# Shaping a nanobody against a glutaredoxin domain

The target is a glutaredoxin domain-containing protein from commelinid plants: MARLLSNIVLKSLTGSSCSSTSMPTNKSSGISLQDIVRRDVKENPVFIYMKGLPDAPRCGFSALAVKVMQQYSVPIRARDILGDPKLKESVKAFTNWPTFPQIFIKGEFVGGSDIILSMHQKGELKNLLTDITRDDNQGGA

The starting binder is a nanobody: QVQLQESGGGLVQAGGSLRLSCAASGNSFGLFLMGWYRQAPGKEREFVAAINLGGDTRYADSVKGRFTISRDNAKNTVYLQMNSLKPEDTAVYYCASNSELYWGQGTQVTVSS

Residues are numbered sequentially along each chain, without an antibody numbering scheme. The target's site includes a loop bearing Asn96, Trp97 and Pro98, strand residues Glu108, Phe109 and Val110, and helical residues Phe94, Asp114, Ile115 and Leu128.

Initially, the binder's Phe29 and Phe32 in CDR1 lie against Glu108 and Leu128, CDR2 gathers around Trp97, and CDR3 meets Glu108 and Phe109. All structures and outcomes here are computed, and none has been tested experimentally. Each step alters the baseline, the best design so far. Substituted positions always belong to the binder.

## Step 1: F32S/N52E/L101R

What happens when all three CDRs become more polar? Predicted binding is greatly reduced, and no reliable pose emerges. Phe32 had covered the target's Glu108, Val110 and Leu128, Asn52 its Trp97, and Leu101 its Glu108. Losing the aromatic ring may be costly, but the three effects cannot be separated.

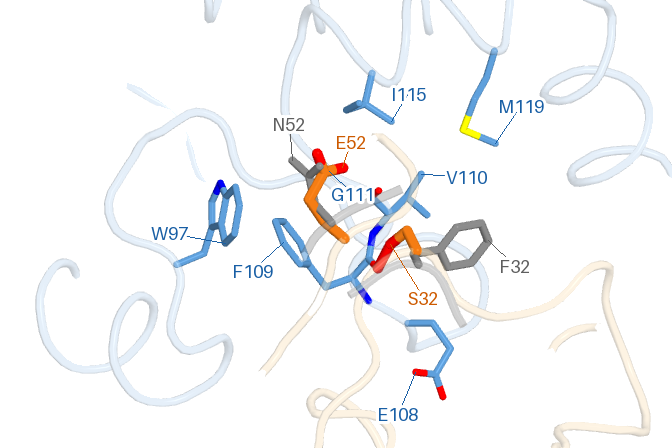
F32S and N52E near the target's Trp97, Val110 and Ile115, with old side chains gray, new ones orange and target residues blue. These views use one predicted model apiece and draw its polar contacts as dashes; only those that persist from model to model count as bonds in the text.

## Step 2: N98G/S99T

How does CDR3 respond to losing one side chain and branching the next? The pair is predicted to be beneficial and becomes the baseline. Gly98 gives up Asn98's hydrogen bonds to the target's Glu108 and Phe109. However, where Ser99 only grazed the surface, Thr99 packs against Phe94, Phe104 and Phe109 and hydrogen-bonds with Gly107 and Glu108. Glycine may let the loop settle differently.

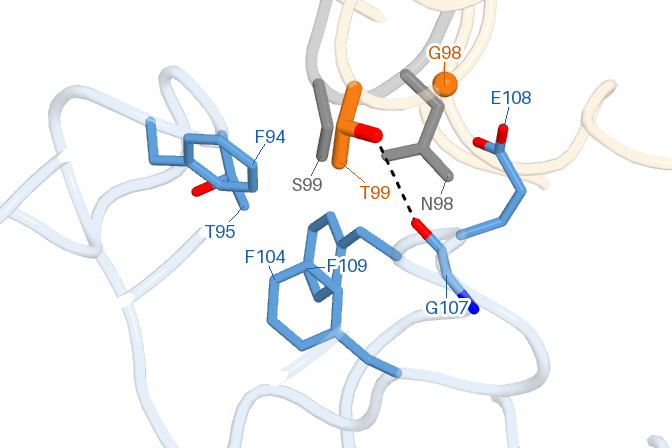
N98G and S99T beside the target's Phe94, Phe104 and Phe109.

## Step 3: F29Y/G30Y

What do two tyrosines do in CDR1? The variant scores far below the baseline and cannot be placed confidently. Phe29 had rested on the target's Lys106, Glu108 and Leu128, while Gly30 skimmed Glu108. Either the added hydroxyl or the new ring could disturb that fit.

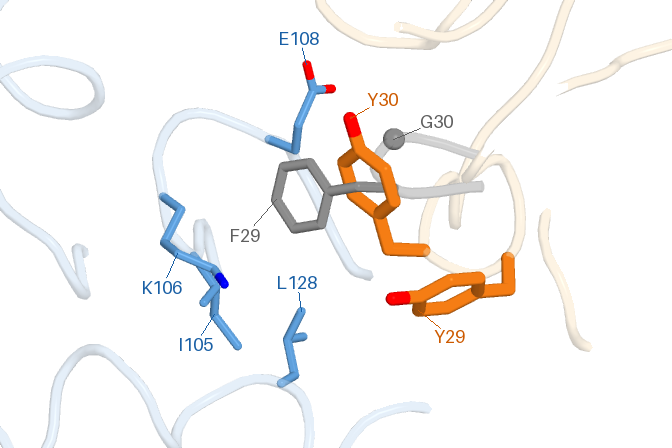
F29Y and G30Y, laid onto the baseline's pose, near the target's Lys106, Glu108 and Leu128.

## Step 4: L33I/L53F

Can two leucines take other hydrophobic shapes? Predicted affinity decreases sharply, with no dependable pose. Leu33 had touched the target's Trp97 and Phe109, and Leu53 its Ile115. Both positions stay nonpolar, so shape is the likelier problem.

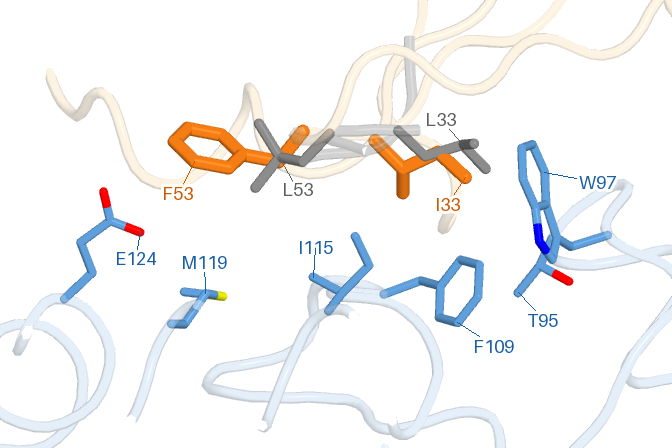
L33I and L53F near the target's Trp97, Phe109 and Ile115.

## Step 5: G30R/L33F

How do an arginine and a phenylalanine suit CDR1? They come out far behind in the prediction, leaving the pose uncertain. A ring might crowd Leu33's place against the target's Trp97 and Phe109, or arginine might alter the loop at Gly30.

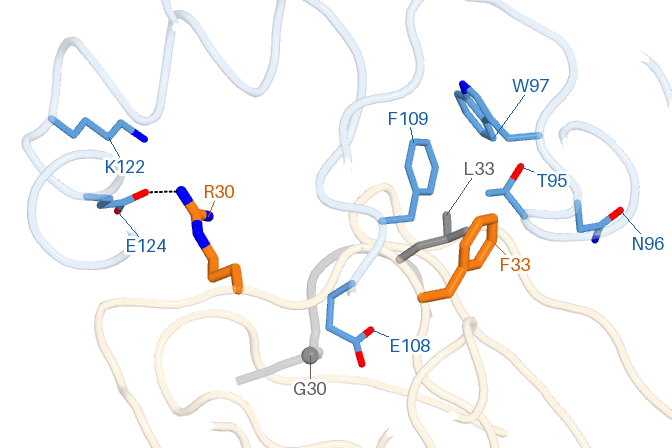
G30R and L33F with the target's Trp97, Phe109 and Glu124.

## Step 6: L53F/Y102F

What if Phe53 has a different partner? The combination is predicted to be strongly deleterious, again without a trustworthy pose. Tyr102 had scarcely reached the target's Glu108, so suspicion falls on replacing Leu53 against Ile115, the change shared with step 4.

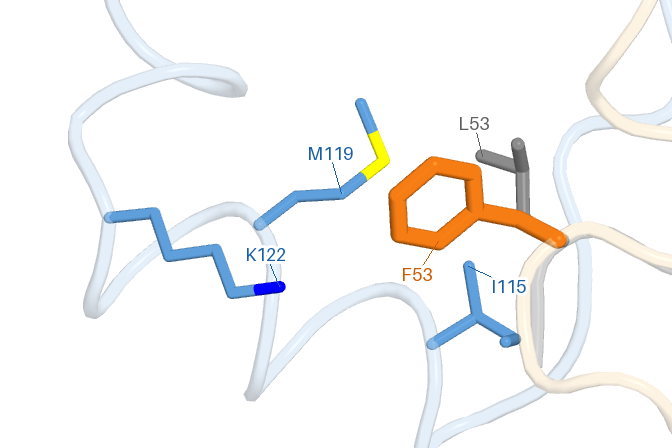
L53F, laid onto the baseline's pose, near the target's Ile115 and Met119.

## Step 7: N52D/R58N/L101D

What follows from making the binder more negative? Predicted binding is improved, and all three substitutions are kept. Asn58 preserves Arg58's packing on the target's Trp97 and Pro98 and adds a hydrogen bond to Asn96's backbone. Asp52 reaches Ile115 as well as Trp97, and the binder's Phe32 trades Phe109 for Met119. The gains may outweigh two unfavorable pairings: Asp52 near the target's Asp114, and Asp101 near its Glu108.

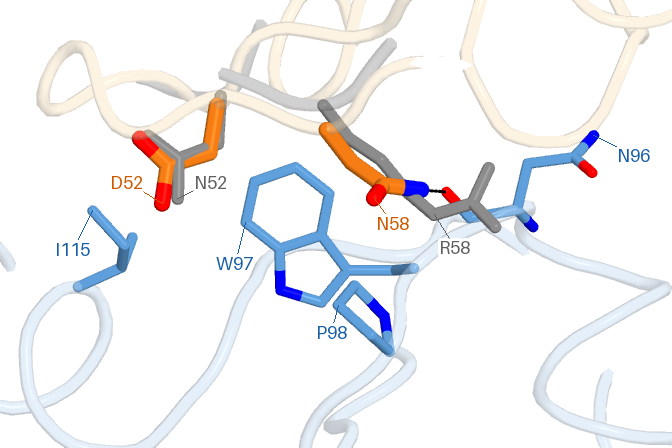
N52D and R58N around the target's Asn96, Trp97, Pro98 and Ile115.

## Step 8: D101N

Does the charge at position 101 matter? Predicted affinity increases with the amide, which joins the baseline. Asn101 hydrogen-bonds to the target's Glu108, and the binder's Phe32 regains Phe109. This lone substitution suggests the value of turning repulsion into a hydrogen bond at nearly constant size.

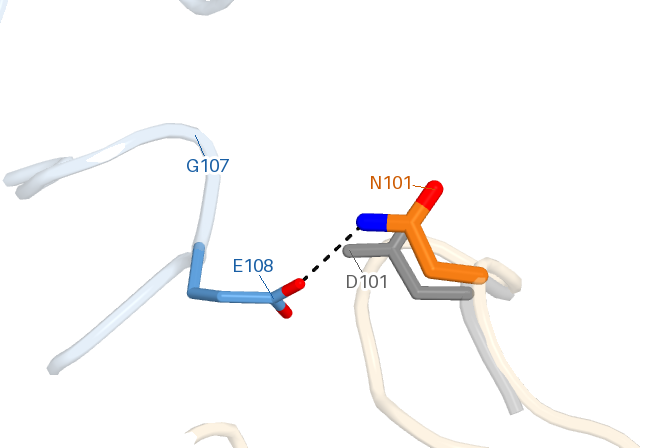
D101N beside the target's Gly107 and Glu108.

## Step 9: G30R/L33R

How does CDR1 fare with two positive charges? This variant scores below the baseline. Arg33 retains the target's Trp97 and bonds to Thr95's backbone, but loses Phe109, while Arg30 only brushes Glu124. The binder's Phe29 also leaves Lys106, Glu108 and Leu128, probably a greater loss than one hydrogen bond repays.

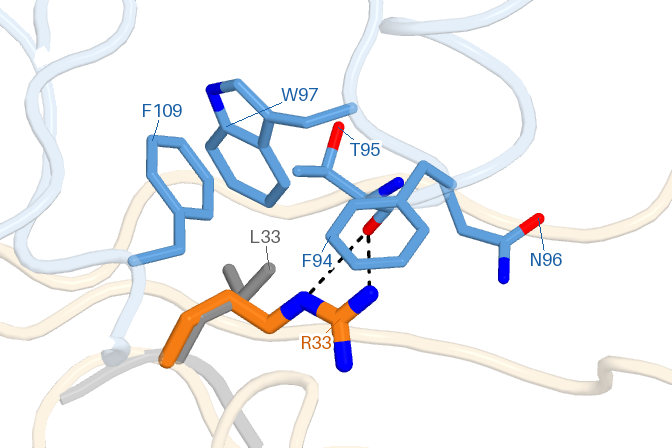
L33R among the target's Thr95, Trp97 and Phe109.

## Step 10: D52N/E100Q

What happens when two more acids become amides? The design comes out ahead in the prediction and is carried forward. The restored Asn52 keeps the target's Trp97 and Ile115 without repelling Asp114. Glu100, which initially paired with the target's Arg38, by now merely grazes Asn96, whereas Gln100 hydrogen-bonds to Phe94's backbone. Either change could account for the gain.

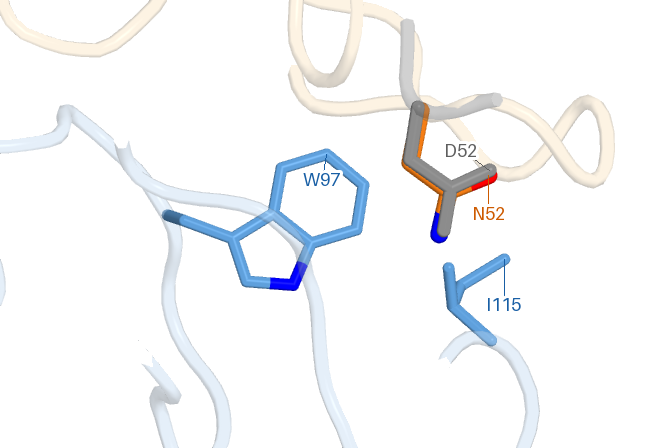
D52N against the target's Trp97 and Ile115.

## Step 11: L33T/Y102Q

What do smaller, polar residues do at these positions? Predicted binding is essentially unchanged, so the baseline stands. Thr33 still packs on the target's Trp97 and Phe109. Gln102 gives up Tyr102's faint contact with Glu108, and the binder's Thr99 loses its hydrogen bond there. Leucine appears dispensable at 33, and since threonine branches like isoleucine, branching alone seems unlikely to explain step 4.

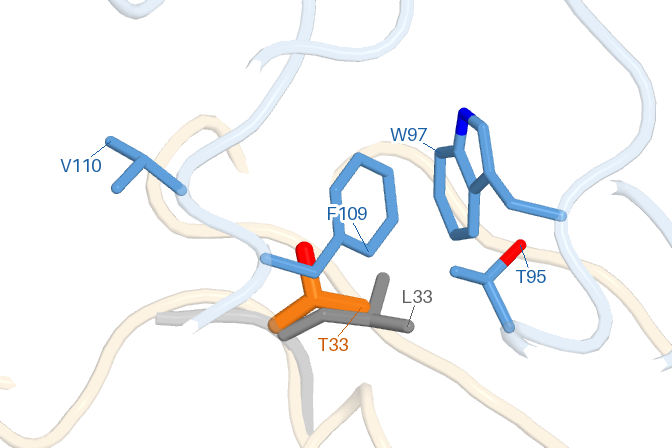
L33T beside the target's Trp97 and Phe109.

## Step 12: F32M/D56G/N101M

How do two methionines and a glycine compare? Together they are predicted to be deleterious. Met32 only skims the target's Phe109, whereas Phe32 spanned Glu108, Phe109, Val110 and Leu128. Gly56 removes a repulsion with Asp114 but nearly lets go of Trp97, and Met101 forfeits hydrogen bonds to Gly107 and Glu108. Any of these losses could contribute.

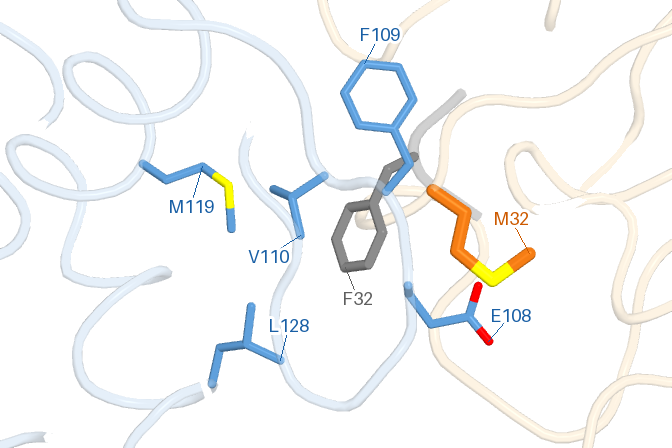
F32M near the target's Phe109, Val110 and Leu128.

## Step 13: G30D/G54I

What comes of giving two glycines side chains? Predicted affinity decreases steeply. Ile54 packs on the target's Ile115 and the binder's Phe32 gains Met119, but Asp30 still hardly touches Glu108, and Phe29 slips off Lys106 and Glu108. As in step 9, replacing Gly30 accompanies lost Phe29 contacts, hinting that glycine supports the loop's shape.

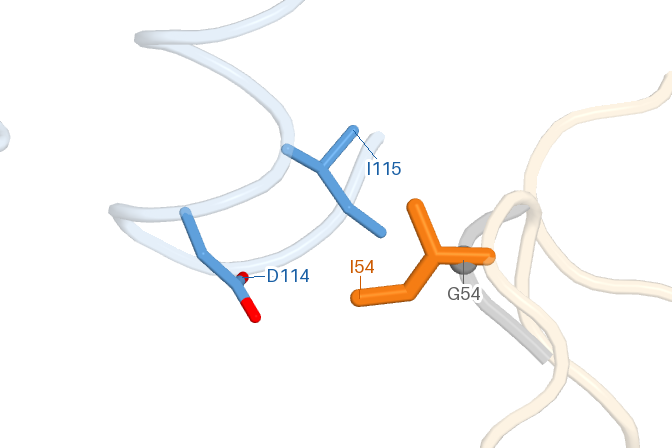
G54I beside the target's Asp114 and Ile115.

## Step 14: L53R/N58G

How does CDR2 handle a new charge and a missing amide? It leaves the design far behind in the prediction, with no convincing pose. Arginine replaces the leucine lying on the target's nonpolar Ile115, while glycine lacks the side chain with which Asn58 engaged Asn96, Trp97 and Pro98. Both are plausible causes.

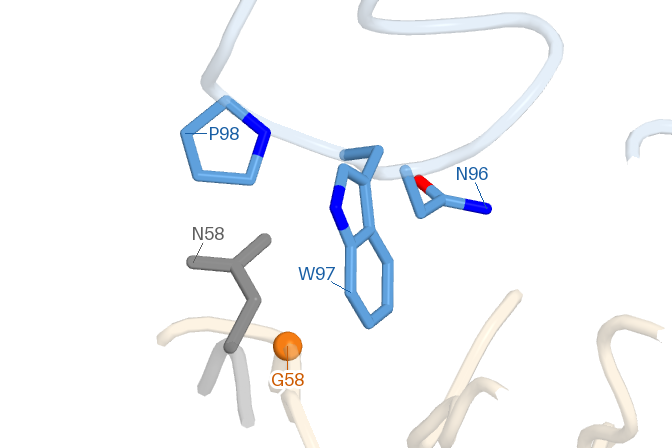
N58G near the target's Asn96, Trp97 and Pro98.

## Step 15: T99S

What does threonine's methyl group contribute? Removing it is predicted to be neutral, and Thr99 stays. Ser99 loses packing on the target's aromatic residues but keeps the hydrogen bond to Glu108 and adds one to Phe109's backbone. Polar bonding may compensate, and step 2's gain may owe more to Gly98 than its contacts suggested.

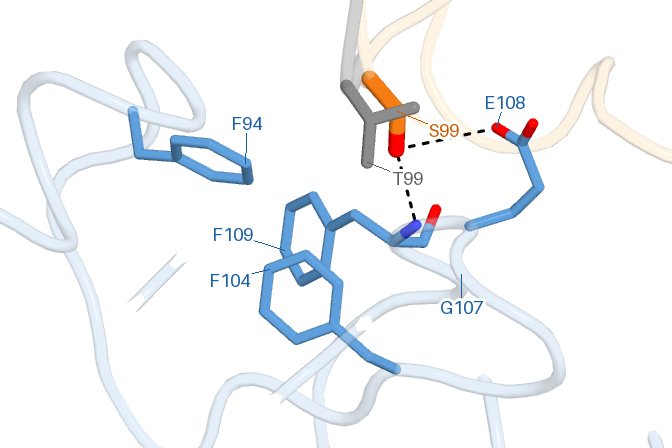
T99S among the target's Phe94, Phe104, Glu108 and Phe109.

## Step 16: F32L/G98Y

What if CDR1 loses a ring and CDR3 gains one? The variant scores far below the baseline. Tyr98 packs on the target's Phe109, but Leu32 retains only a glancing contact with Val110. The binder's Phe29 exchanges Lys106 for Met119, Leu53 leaves Ile115, and Thr99 leaves Phe104, suggesting that the whole interface shifts.

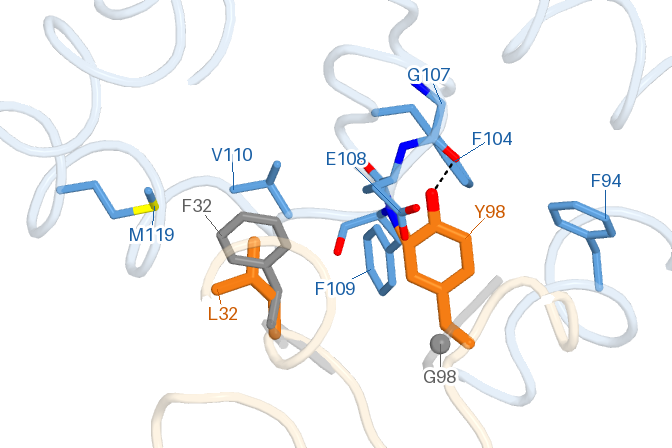
F32L and G98Y around the target's Phe109 and Val110.

## Step 17: F29D/I51A/L53A

What happens when three hydrophobic side chains shrink? Predicted binding is heavily reduced. Asp29 barely reaches the target's Leu128 and loses Lys106 and Glu108. Ala51 drops a marginal contact with Trp97, Ala53 loses Ile115, and the binder's Phe32 leaves Phe109. Lost nonpolar packing is the likely cost.

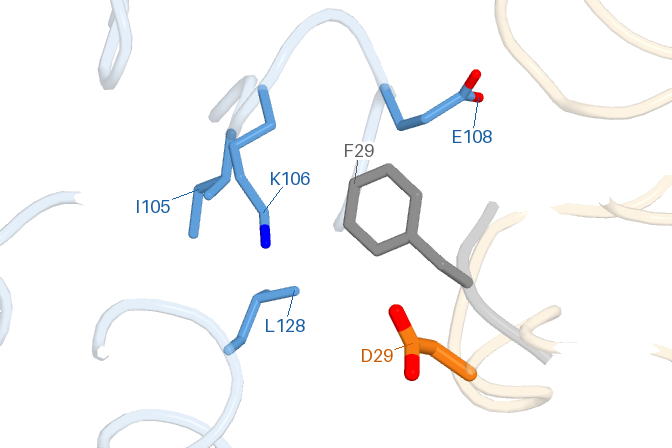
F29D near the target's Lys106, Glu108 and Leu128.

## What this target wants

The best design is the one from step 10, carrying R58N/N98G/S99T/E100Q/L101N. It scores far above the starting nanobody, with a confidently predicted interface.

Its sequence is: QVQLQESGGGLVQAGGSLRLSCAASGNSFGLFLMGWYRQAPGKEREFVAAINLGGDTNYADSVKGRFTISRDNAKNTVYLQMNSLKPEDTAVYYCASGTQNYWGQGTQVTVSS

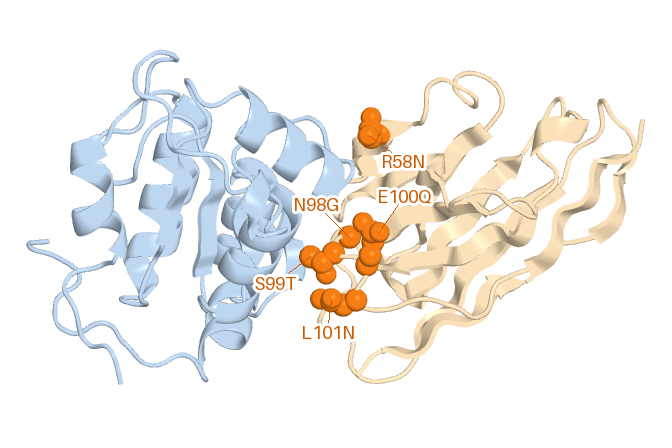
The final complex, with the target pale blue, the binder pale orange and side chains that differ from the start as orange spheres.

The predictions favor phenylalanines at binder positions 29 and 32, covering the target's surface around Glu108 and Leu128, and Leu53 against Ile115. Every variant replacing one of these, or Gly30, falls behind, although each also carries other substitutions. Position 33 accepts leucine or threonine against Trp97 and Phe109.

Elsewhere, the predictions favor neutral polar side chains: Asn52 and Asn58 around Trp97, Gln100 at Phe94's backbone, and Asn101 at Glu108. Framework residues Tyr37 and Phe47 hold Asn96, and CDR3 does well with Gly98 followed by threonine or serine.

The changes to avoid, by these predictions, are shrinking the hydrophobic anchors, adding bulk at positions 30, 53 or 98, and placing an acid where an amide could face the target's Glu108 or, less certainly, Asp114.